# Shaping a minibinder against a DUF4268 protein

The target is a DUF4268 domain-containing protein from a Dehalococcoidia bacterium, and its sequence here may cover just one domain: MIVDQEAQGCASVAAALEVLAEREPELRERFRLDKTARSAQTGGSAQWCIAYQLGVVTNPADTTGTIAPRVAAQLTLQHRNSEALLFAVAERRDQVEATIGHRLSWLPGGESGGKLRSIIRSWRPMEGSPEELGAWMAEEMVRLREALAPALEAAGVDAP

The starting design is a 64-residue minibinder: LEEKIRRYLKEKGVLSPEMEKIAREFVRWQKRGGSLEDFVEKALRTYSAKTMEQFYRIVKEVLQ

Modelled complex:
């Protein structure tokens, strides 16, 4: 059971990167797989502050591991000022959501692993074929980057 | 907890009917086991980023 979900996650991320390679090859080249291959993100320095990320995500409120897994396209703000950056970007929340055409999750940072981490996320249940999930993640990533770019600029954040 | 949050909001000069409503909503949420971070994520659907940043910063101090 868990093995099947890990394989679905890996295949979905691989499919997402294939779609990005076809649609936006320069963007594809900026993504790197993590060691589990169930997630990929832009950026590659040891000083990650801001990255676009796609892949399998867990619900932080799920302390028992009983909530079904999700896939997401998201911006991760991993910086000691990540909460202030999240709220600064959220000042344009209505514009961002109008551009992308649906609501996003705007999660300020919390205590996790000793680093402050805020997230702006689009997600769906991990249901369906790896091809369907991968296409969704890739297309949503493209839409998310387009929608967030003006809000990041307004907040003084260099777009990753 | 609600009265402490209200006191801190008043001391910081941001107490208002809106902030009192947010505080009551948060206390109810927390009694059900919810975190401040998840509350803010939900509340941003209703309240402005500026309002929620003020609330978040003050309540983090209260909960320390």
């Amino acid at each position: 059971m868990i093995v099947d979900q890990e394989a679905q996650g890996c295949a979905s991320v691989a499919a997402a990167l294939e779609v990005l390679a076809e649609r936006e090859p320069e963007l594809r080249e900026r993504f790197r797989l993590d060691k589990t291959a169930r997630s990929a993100q832009t950026g590659g320095s040891a000083q990650w502050c801001i990255a676009y990320q796609l892949g399998v995500v867990t619900n932080p409120a799920d302390t028992t591991g009983t909530i079904a897994p999700r896939v997401a396209a998201q911006l991760t703000l991993q910086h000691r000022n990540s909460e202030a950056l999240l709220f600064a970007v959220a000042e344009r929340r209505d514009q961002v959501e109008a551009t992308i055409g649906h609501r996003l999750s705007w999660l300020p940072g919390g205590e996790s692993g000793g680093k402050l981490r805020s997230i702006i996320r689009s997600w769906r249940p991990m249901e369906g074929s790896p091809e369907e999930l991968g296409a969704w993640m890739a297309e949503e990533m493209v839409r998310l980057r387009e929608a967030l770019a003006p809000a990041l600029e307004a907040a003084g954040v260099d777009a990753p | 907890l609600e009265e402490k949050i209200r006191r801190y909001l008043k001391e910081k000069g941001v107490l208002s009917p809106e902030m009192e409503k947010i505080a009551r909503e948060f206390v109810r949420w927390q009694k059900r086991g919810g975190s401040l971070e998840d509350f803010v994520e939900k509340a941003l659907r209703t309240y402005s980023a500026k309002t929620m940043e003020q609330f978040y910063r003050i309540v983090k101090e209260v909960l320390q």

The target site combines a helical face, carrying E83, F87, A90, E91 and R93, with a strand, S105 to L107, and its flanking loops. Binder helix 3 lies against the strand and reaches F87 and R93, while helix 4 follows the helical face.

All structures and binding effects here are computed, and none of these binders has been made or assayed. Each mutant of the binder is compared with the reference, the best design up to that point.

## The strand and the helical face

The first mutant changes E to A at position 37 and A to P at position 49. Binder E37 rests on target G110, and A49 on target A90 and E91. Computed binding goes up, and both mutations enter the reference. A37 only grazes target L107 and P108, while P49 adds target F87 to its contacts. Binder L44 also reaches F87, and R45 hydrogen-bonds to the backbone of target L104. Proline may steady the start of helix 4, though either mutation could contribute.

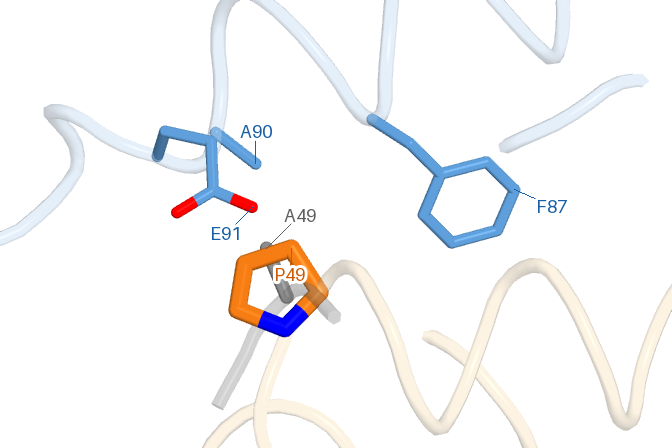
A to P at position 49 beside target F87, A90 and E91, with the old side chain gray, the new one orange and target residues blue. The close-ups each come from a single predicted structure, whose polar contacts are dashed; the text counts only contacts that most of the models share.

Next come D to K at position 38 and E to L at position 41. D38 brushes target L107, while E41 lies along target S105 to L107 and hydrogen-bonds to S105. Computed binding falls sharply, and no reliable bound arrangement emerges. Leucine's side chain cannot form that hydrogen bond, a plausible cost, although the charge reversal may also matter.

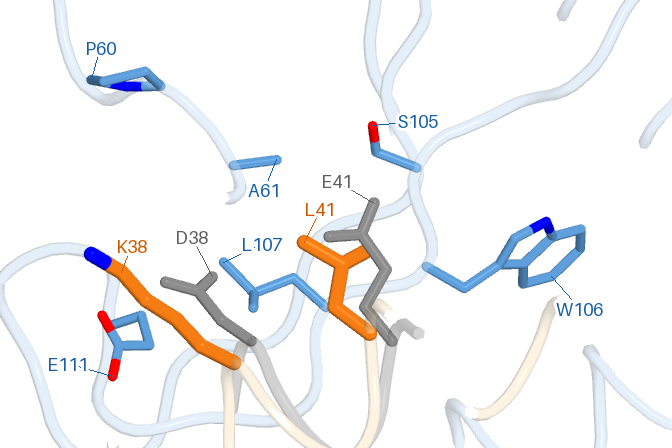
E to L at position 41 and D to K at position 38, near target P60 and S105 to L107.

In helix 4, a mutant combines E to R at position 53 with R to P at position 57. E53 lies against target F87, and R57 just reaches target A84. Computed binding goes down. R53 still meets F87, while P57 has no lasting contact. Proline lacks a backbone NH and may disrupt the middle of this helix.

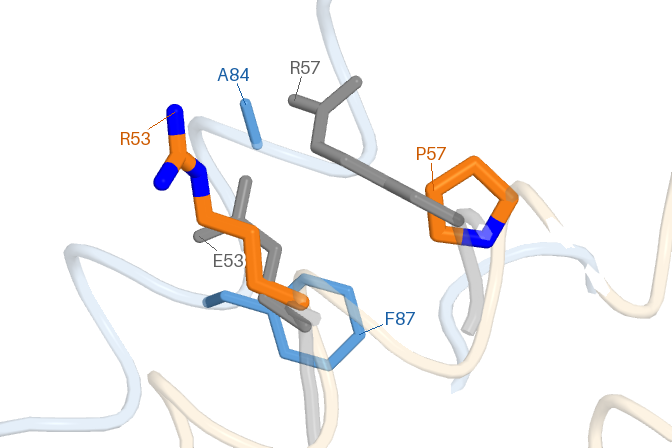
E to R at position 53 and R to P at position 57, with target A84 and F87.

A single mutation, P to R at position 49, replaces the ring that sits on target F87, A90 and E91. The result is a steep drop in computed binding. The binder cannot be placed with confidence, perhaps because a long, charged side chain fits poorly in this close approach.

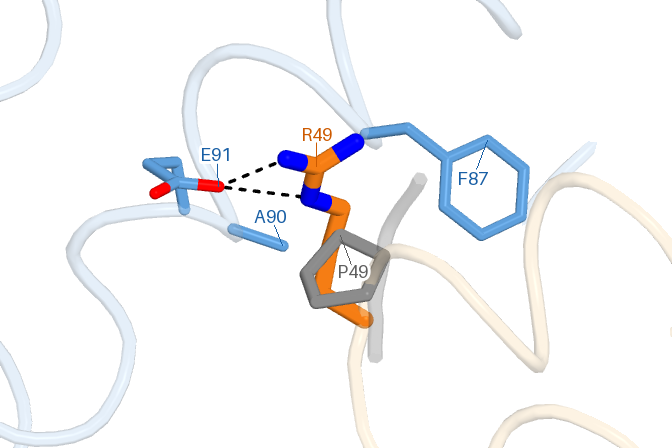
P to R at position 49, facing target F87, A90 and E91.

Changing P to G at position 49 removes the side chain facing those same target residues. Computed binding again goes far down, with no dependable pose. Glycine offers little packing surface and loosens the backbone, so smallness alone seems insufficient here.

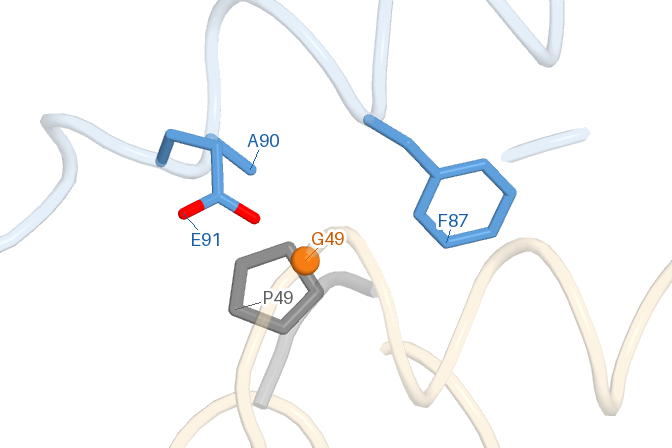
P to G at position 49, facing target F87, A90 and E91.

## Around target F87 and R93

The next mutant has R to Y at position 45 and Y to W at position 56. R45 forms a salt bridge with target E97 and bonds to the L104 backbone, but lies near the target's positive R93 and R103. Binder Y56 contacts target E83, F87 and P108 and bonds to the G109 backbone. Computed binding drops heavily. Y45 touches only R103, W56 keeps the packing without the hydrogen bond, and binder L44 leaves F87. Lost polar contacts at either position could be responsible.

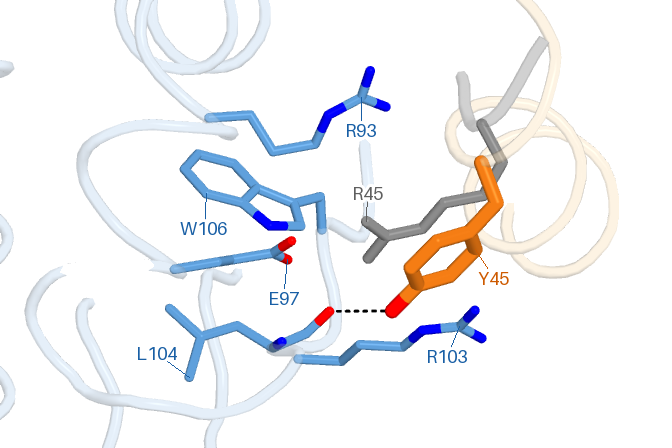
R to Y at position 45, among target R93, E97, R103 and L104.

Another pairs D to Y at position 38 with L to Y at position 44. D38 skims target L107, while L44 meets target F87 and makes a backbone hydrogen bond with target R93. Computed binding declines. Y38 now covers target P60 and L107, and Y44 adds target A90 and W106. However, binder V40 loses F87, and P49 shifts from target E91 to R93, suggesting that the added bulk displaces existing packing.

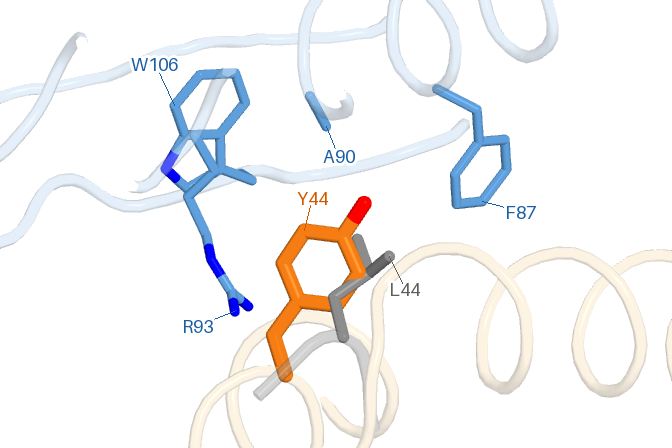
L to Y at position 44, with target F87, A90, R93 and W106.

L to Y at position 44 appears again, now with Y to I at position 56. Both original residues touch target F87, and Y56 also reaches target E83, P108 and G109. A large fall in computed binding follows, leaving no trustworthy pose. Reshaping two contacts with F87 may be too disruptive, but their separate effects are unknown.

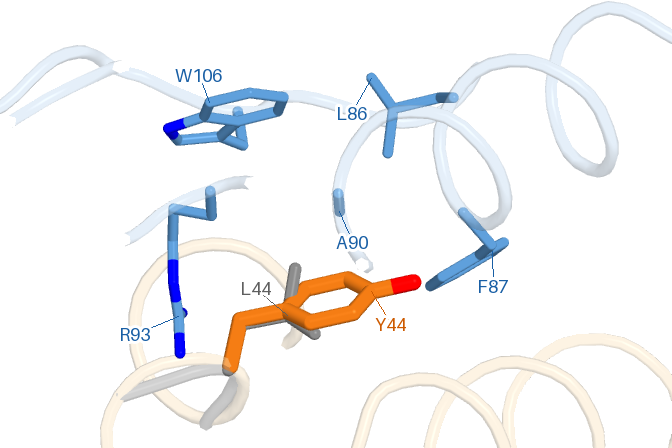
L to Y at position 44, overlaid on the earlier design's pose near target F87, A90, R93 and W106.

## The strand at target W106

The mutation E to D at position 41 shortens the side chain that runs along target S105 to L107 and hydrogen-bonds to S105. Computed binding goes up greatly, and this mutant becomes the reference. D41 keeps the strand packing but bonds to the backbone of target W106 instead, while binder L44 loses target F87. The shorter, less flexible acid probably holds its carboxylate at a better distance from the strand.

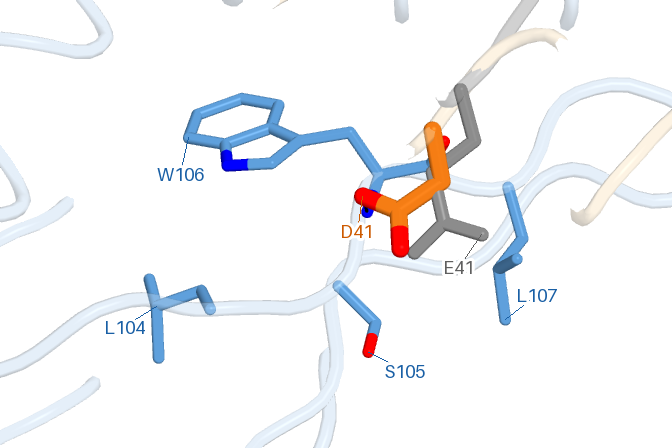
E to D at position 41, along target L104 to L107.

Changing D to P at position 41 replaces the acid bonded to the target W106 backbone. This sends computed binding far down. P41 still touches target W106 and L107, but the hydrogen bond is gone, and binder R45 loses its links to target E97 and L104. Proline probably both removes a polar anchor and distorts helix 3.

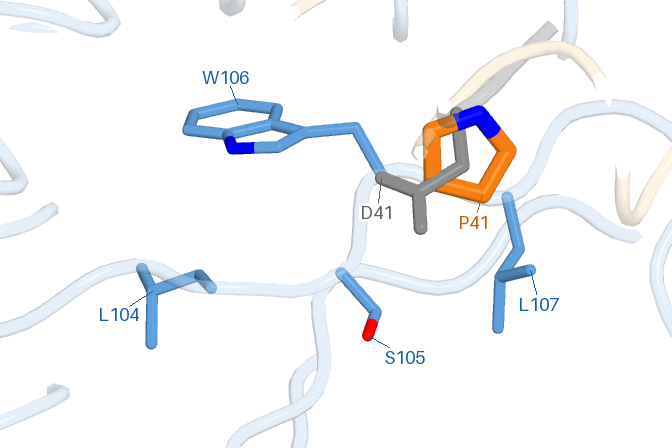
D to P at position 41, along target L104 to L107.

## The face from target E83 to E91

A double mutant carries P to A at position 49 and K to G at position 60. P49 sits on target F87, A90 and E91, and K60 forms a salt bridge with target E83. Computed binding goes down. A49 misses F87 and G60 makes no stable contact, although binder L44 gains packing against target R93. Lost contacts or a more flexible helix 4 could explain the decline.

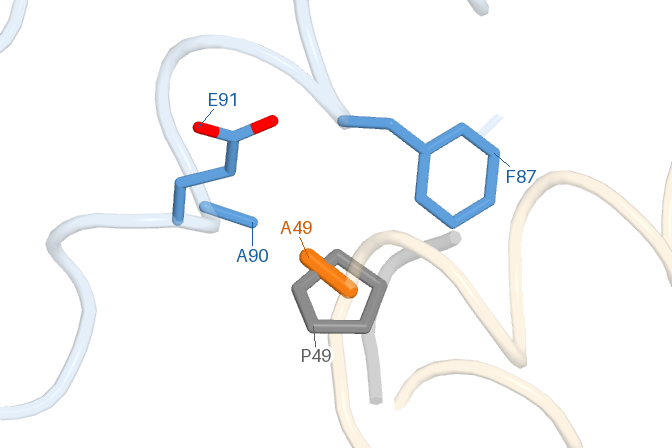
P to A at position 49, beside target F87, A90 and E91.

With E to I at position 53 and K to Y at position 60, the affected contacts are packing on target F87 and the salt bridge to target E83. Computed binding decreases. I53 touches target A84 and F87, Y60 finds target L116, binder L44 regains F87, and binder R57 takes over the pairing with E83. These gains apparently do not make up for losing the original side chains.

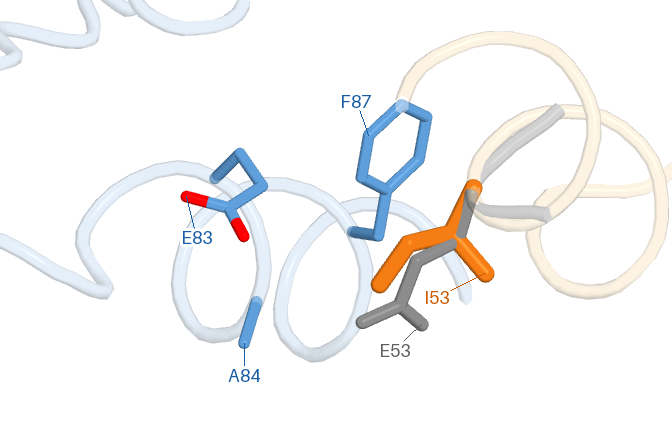
E to I at position 53, with target E83, A84 and F87.

The mutation M to R at position 52 alters a residue in only light contact with target F87. Computed binding plunges, and the binder's placement becomes uncertain. So slight a contact does not explain this; methionine may support a nonpolar interior that tolerates charge poorly.

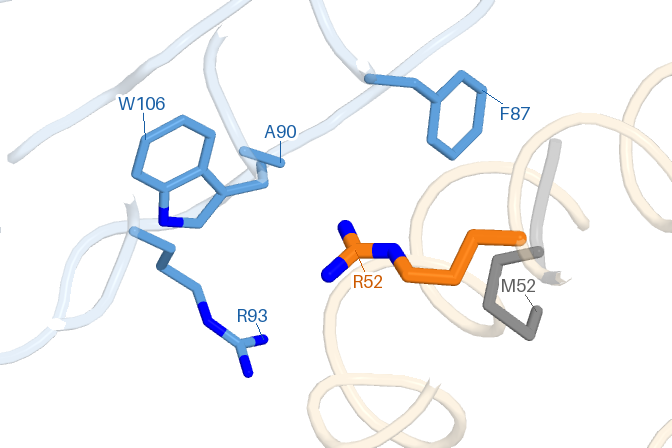
M to R at position 52, overlaid on the earlier design's pose near target F87, A90, R93 and W106.

Changing V to I at position 40 adds one carbon to a side chain resting on target F87 and P108. Computed binding holds about level, so the reference keeps valine. I40 has the same partners, suggesting that either branched nonpolar residue fits.

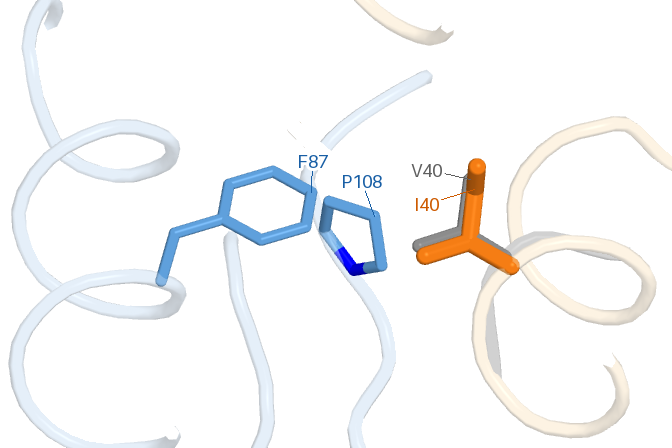
V to I at position 40, against target F87 and P108.

## Helix 2 and the start of helix 4

The following mutant joins R to Y at position 32 with P to S at position 49. R32 grazes target T63, while P49 contacts target F87, A90 and E91. Computed binding hardly moves, and neither mutation is kept. Y32 has no persistent partner. S49 retains A90 and E91 and hydrogen-bonds to the F87 backbone, while binder L44 settles against target R93. That hydrogen bond, unavailable to alanine or glycine side chains, may offset the loss of proline.

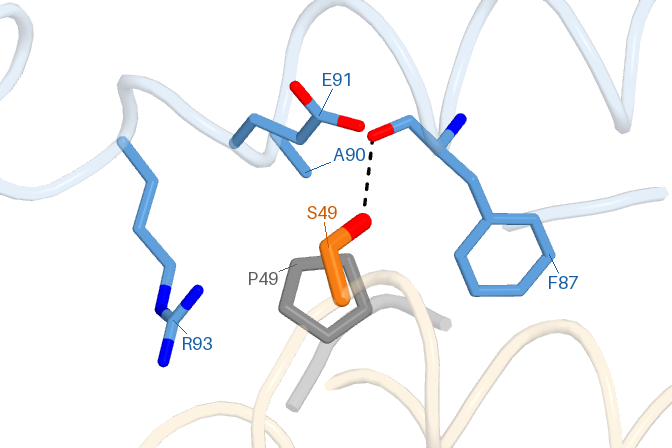
P to S at position 49, with target F87, A90, E91 and R93.

On its own, R to Q at position 32 removes the charge near target T63. Computed binding is essentially unchanged, and the reference stands. Q32 brushes T63 just as lightly, consistent with a peripheral position.

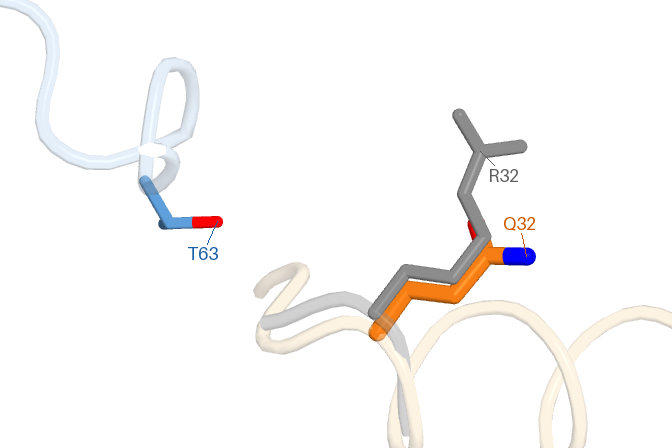
R to Q at position 32, near target T63.

## The charged edges of the site

Next are R to D at position 45 and V to A at position 59. R45 bonds to target E97 and the L104 backbone while pressing against the like charges of target R93 and R103. V59 has no regular target contact. Computed binding rises, and both mutations pass into the reference. D45 forms salt bridges with both arginines. Binder D41 gains a salt bridge and a backbone hydrogen bond with R103, and L44 rests on R93. Turning repulsion into attraction is the likely cause, though a contribution from A59 cannot be excluded.

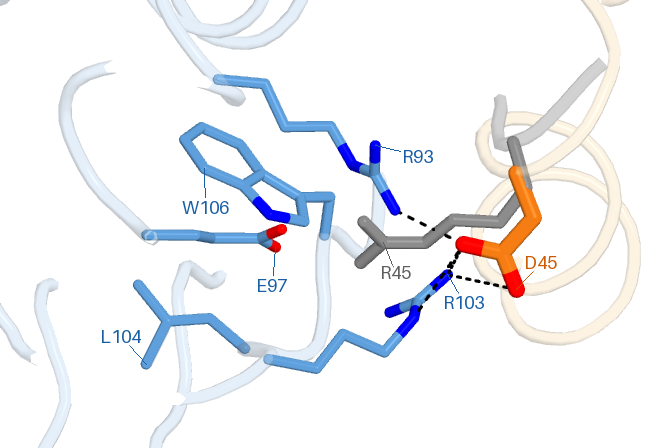
R to D at position 45, among target R93, E97, R103 and L104.

Another mutant makes E to Q at position 53 and Y to H at position 56. E53 touches target F87, while Y56 lies across target E83, F87 and P108 and hydrogen-bonds to E83. Computed binding stays about the same, and the reference is retained. Both new residues preserve the packing, although H56 lacks the hydrogen bond, so ring fit may matter more than that bond.

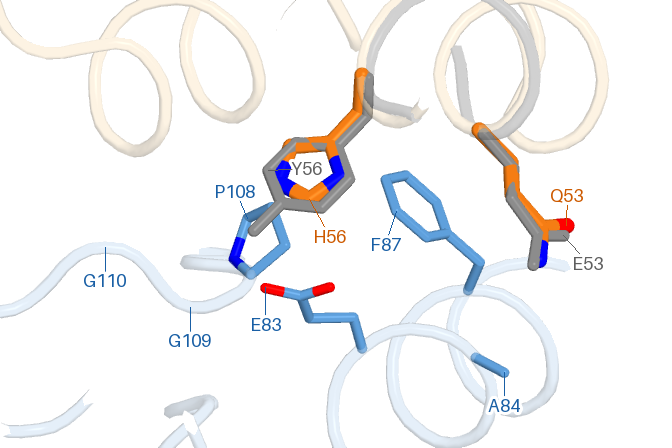
Y to H at position 56 and E to Q at position 53, near target E83, F87 and P108.

## The whole interface

The best design overall is: LEEKIRRYLKEKGVLSPEMEKIAREFVRWQKRGGSLADFVDKALDTYSPKTMEQFYRIAKEVLQ

It differs from the start by A37, D41, D45, P49 and A59. Its computed binding is far higher, and its interface is predicted with confidence.

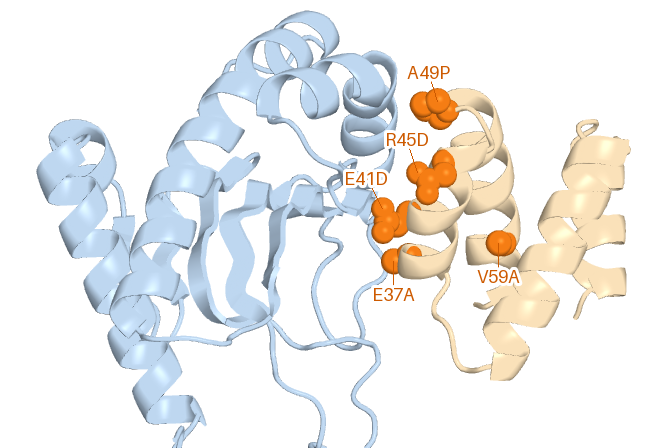
The final complex, with the target pale blue, the binder pale orange and side chains that differ from the start as orange spheres.

On binder helix 3, the predictions favor short acids. D41, which bonds to the target W106 backbone, has the clearest support because it raises computed binding as a lone mutation. D45 complements target R93 and R103, although its evidence comes from a double mutant. Beside them, moderate nonpolar side chains suit the surface: valine or isoleucine at position 40 against target F87 and P108, and leucine at 44 against target R93 and W106.

On helix 4, they favor proline at 49 against target A90 and E91, with serine a possible substitute, and keeping methionine at 52. Glutamate or glutamine at 53 and tyrosine or histidine at 56 cover target F87, while lysine at 60 pairs with target E83.

The predictions argue most directly against proline at binder position 41, arginine or glycine at 49, and arginine at 52. Double mutants also caution against leucine at 41, tyrosine at 44 or 45, tryptophan or isoleucine at 56, proline at 57, and removing lysine at 60. Overall, they favor close fit and matched charge over added bulk.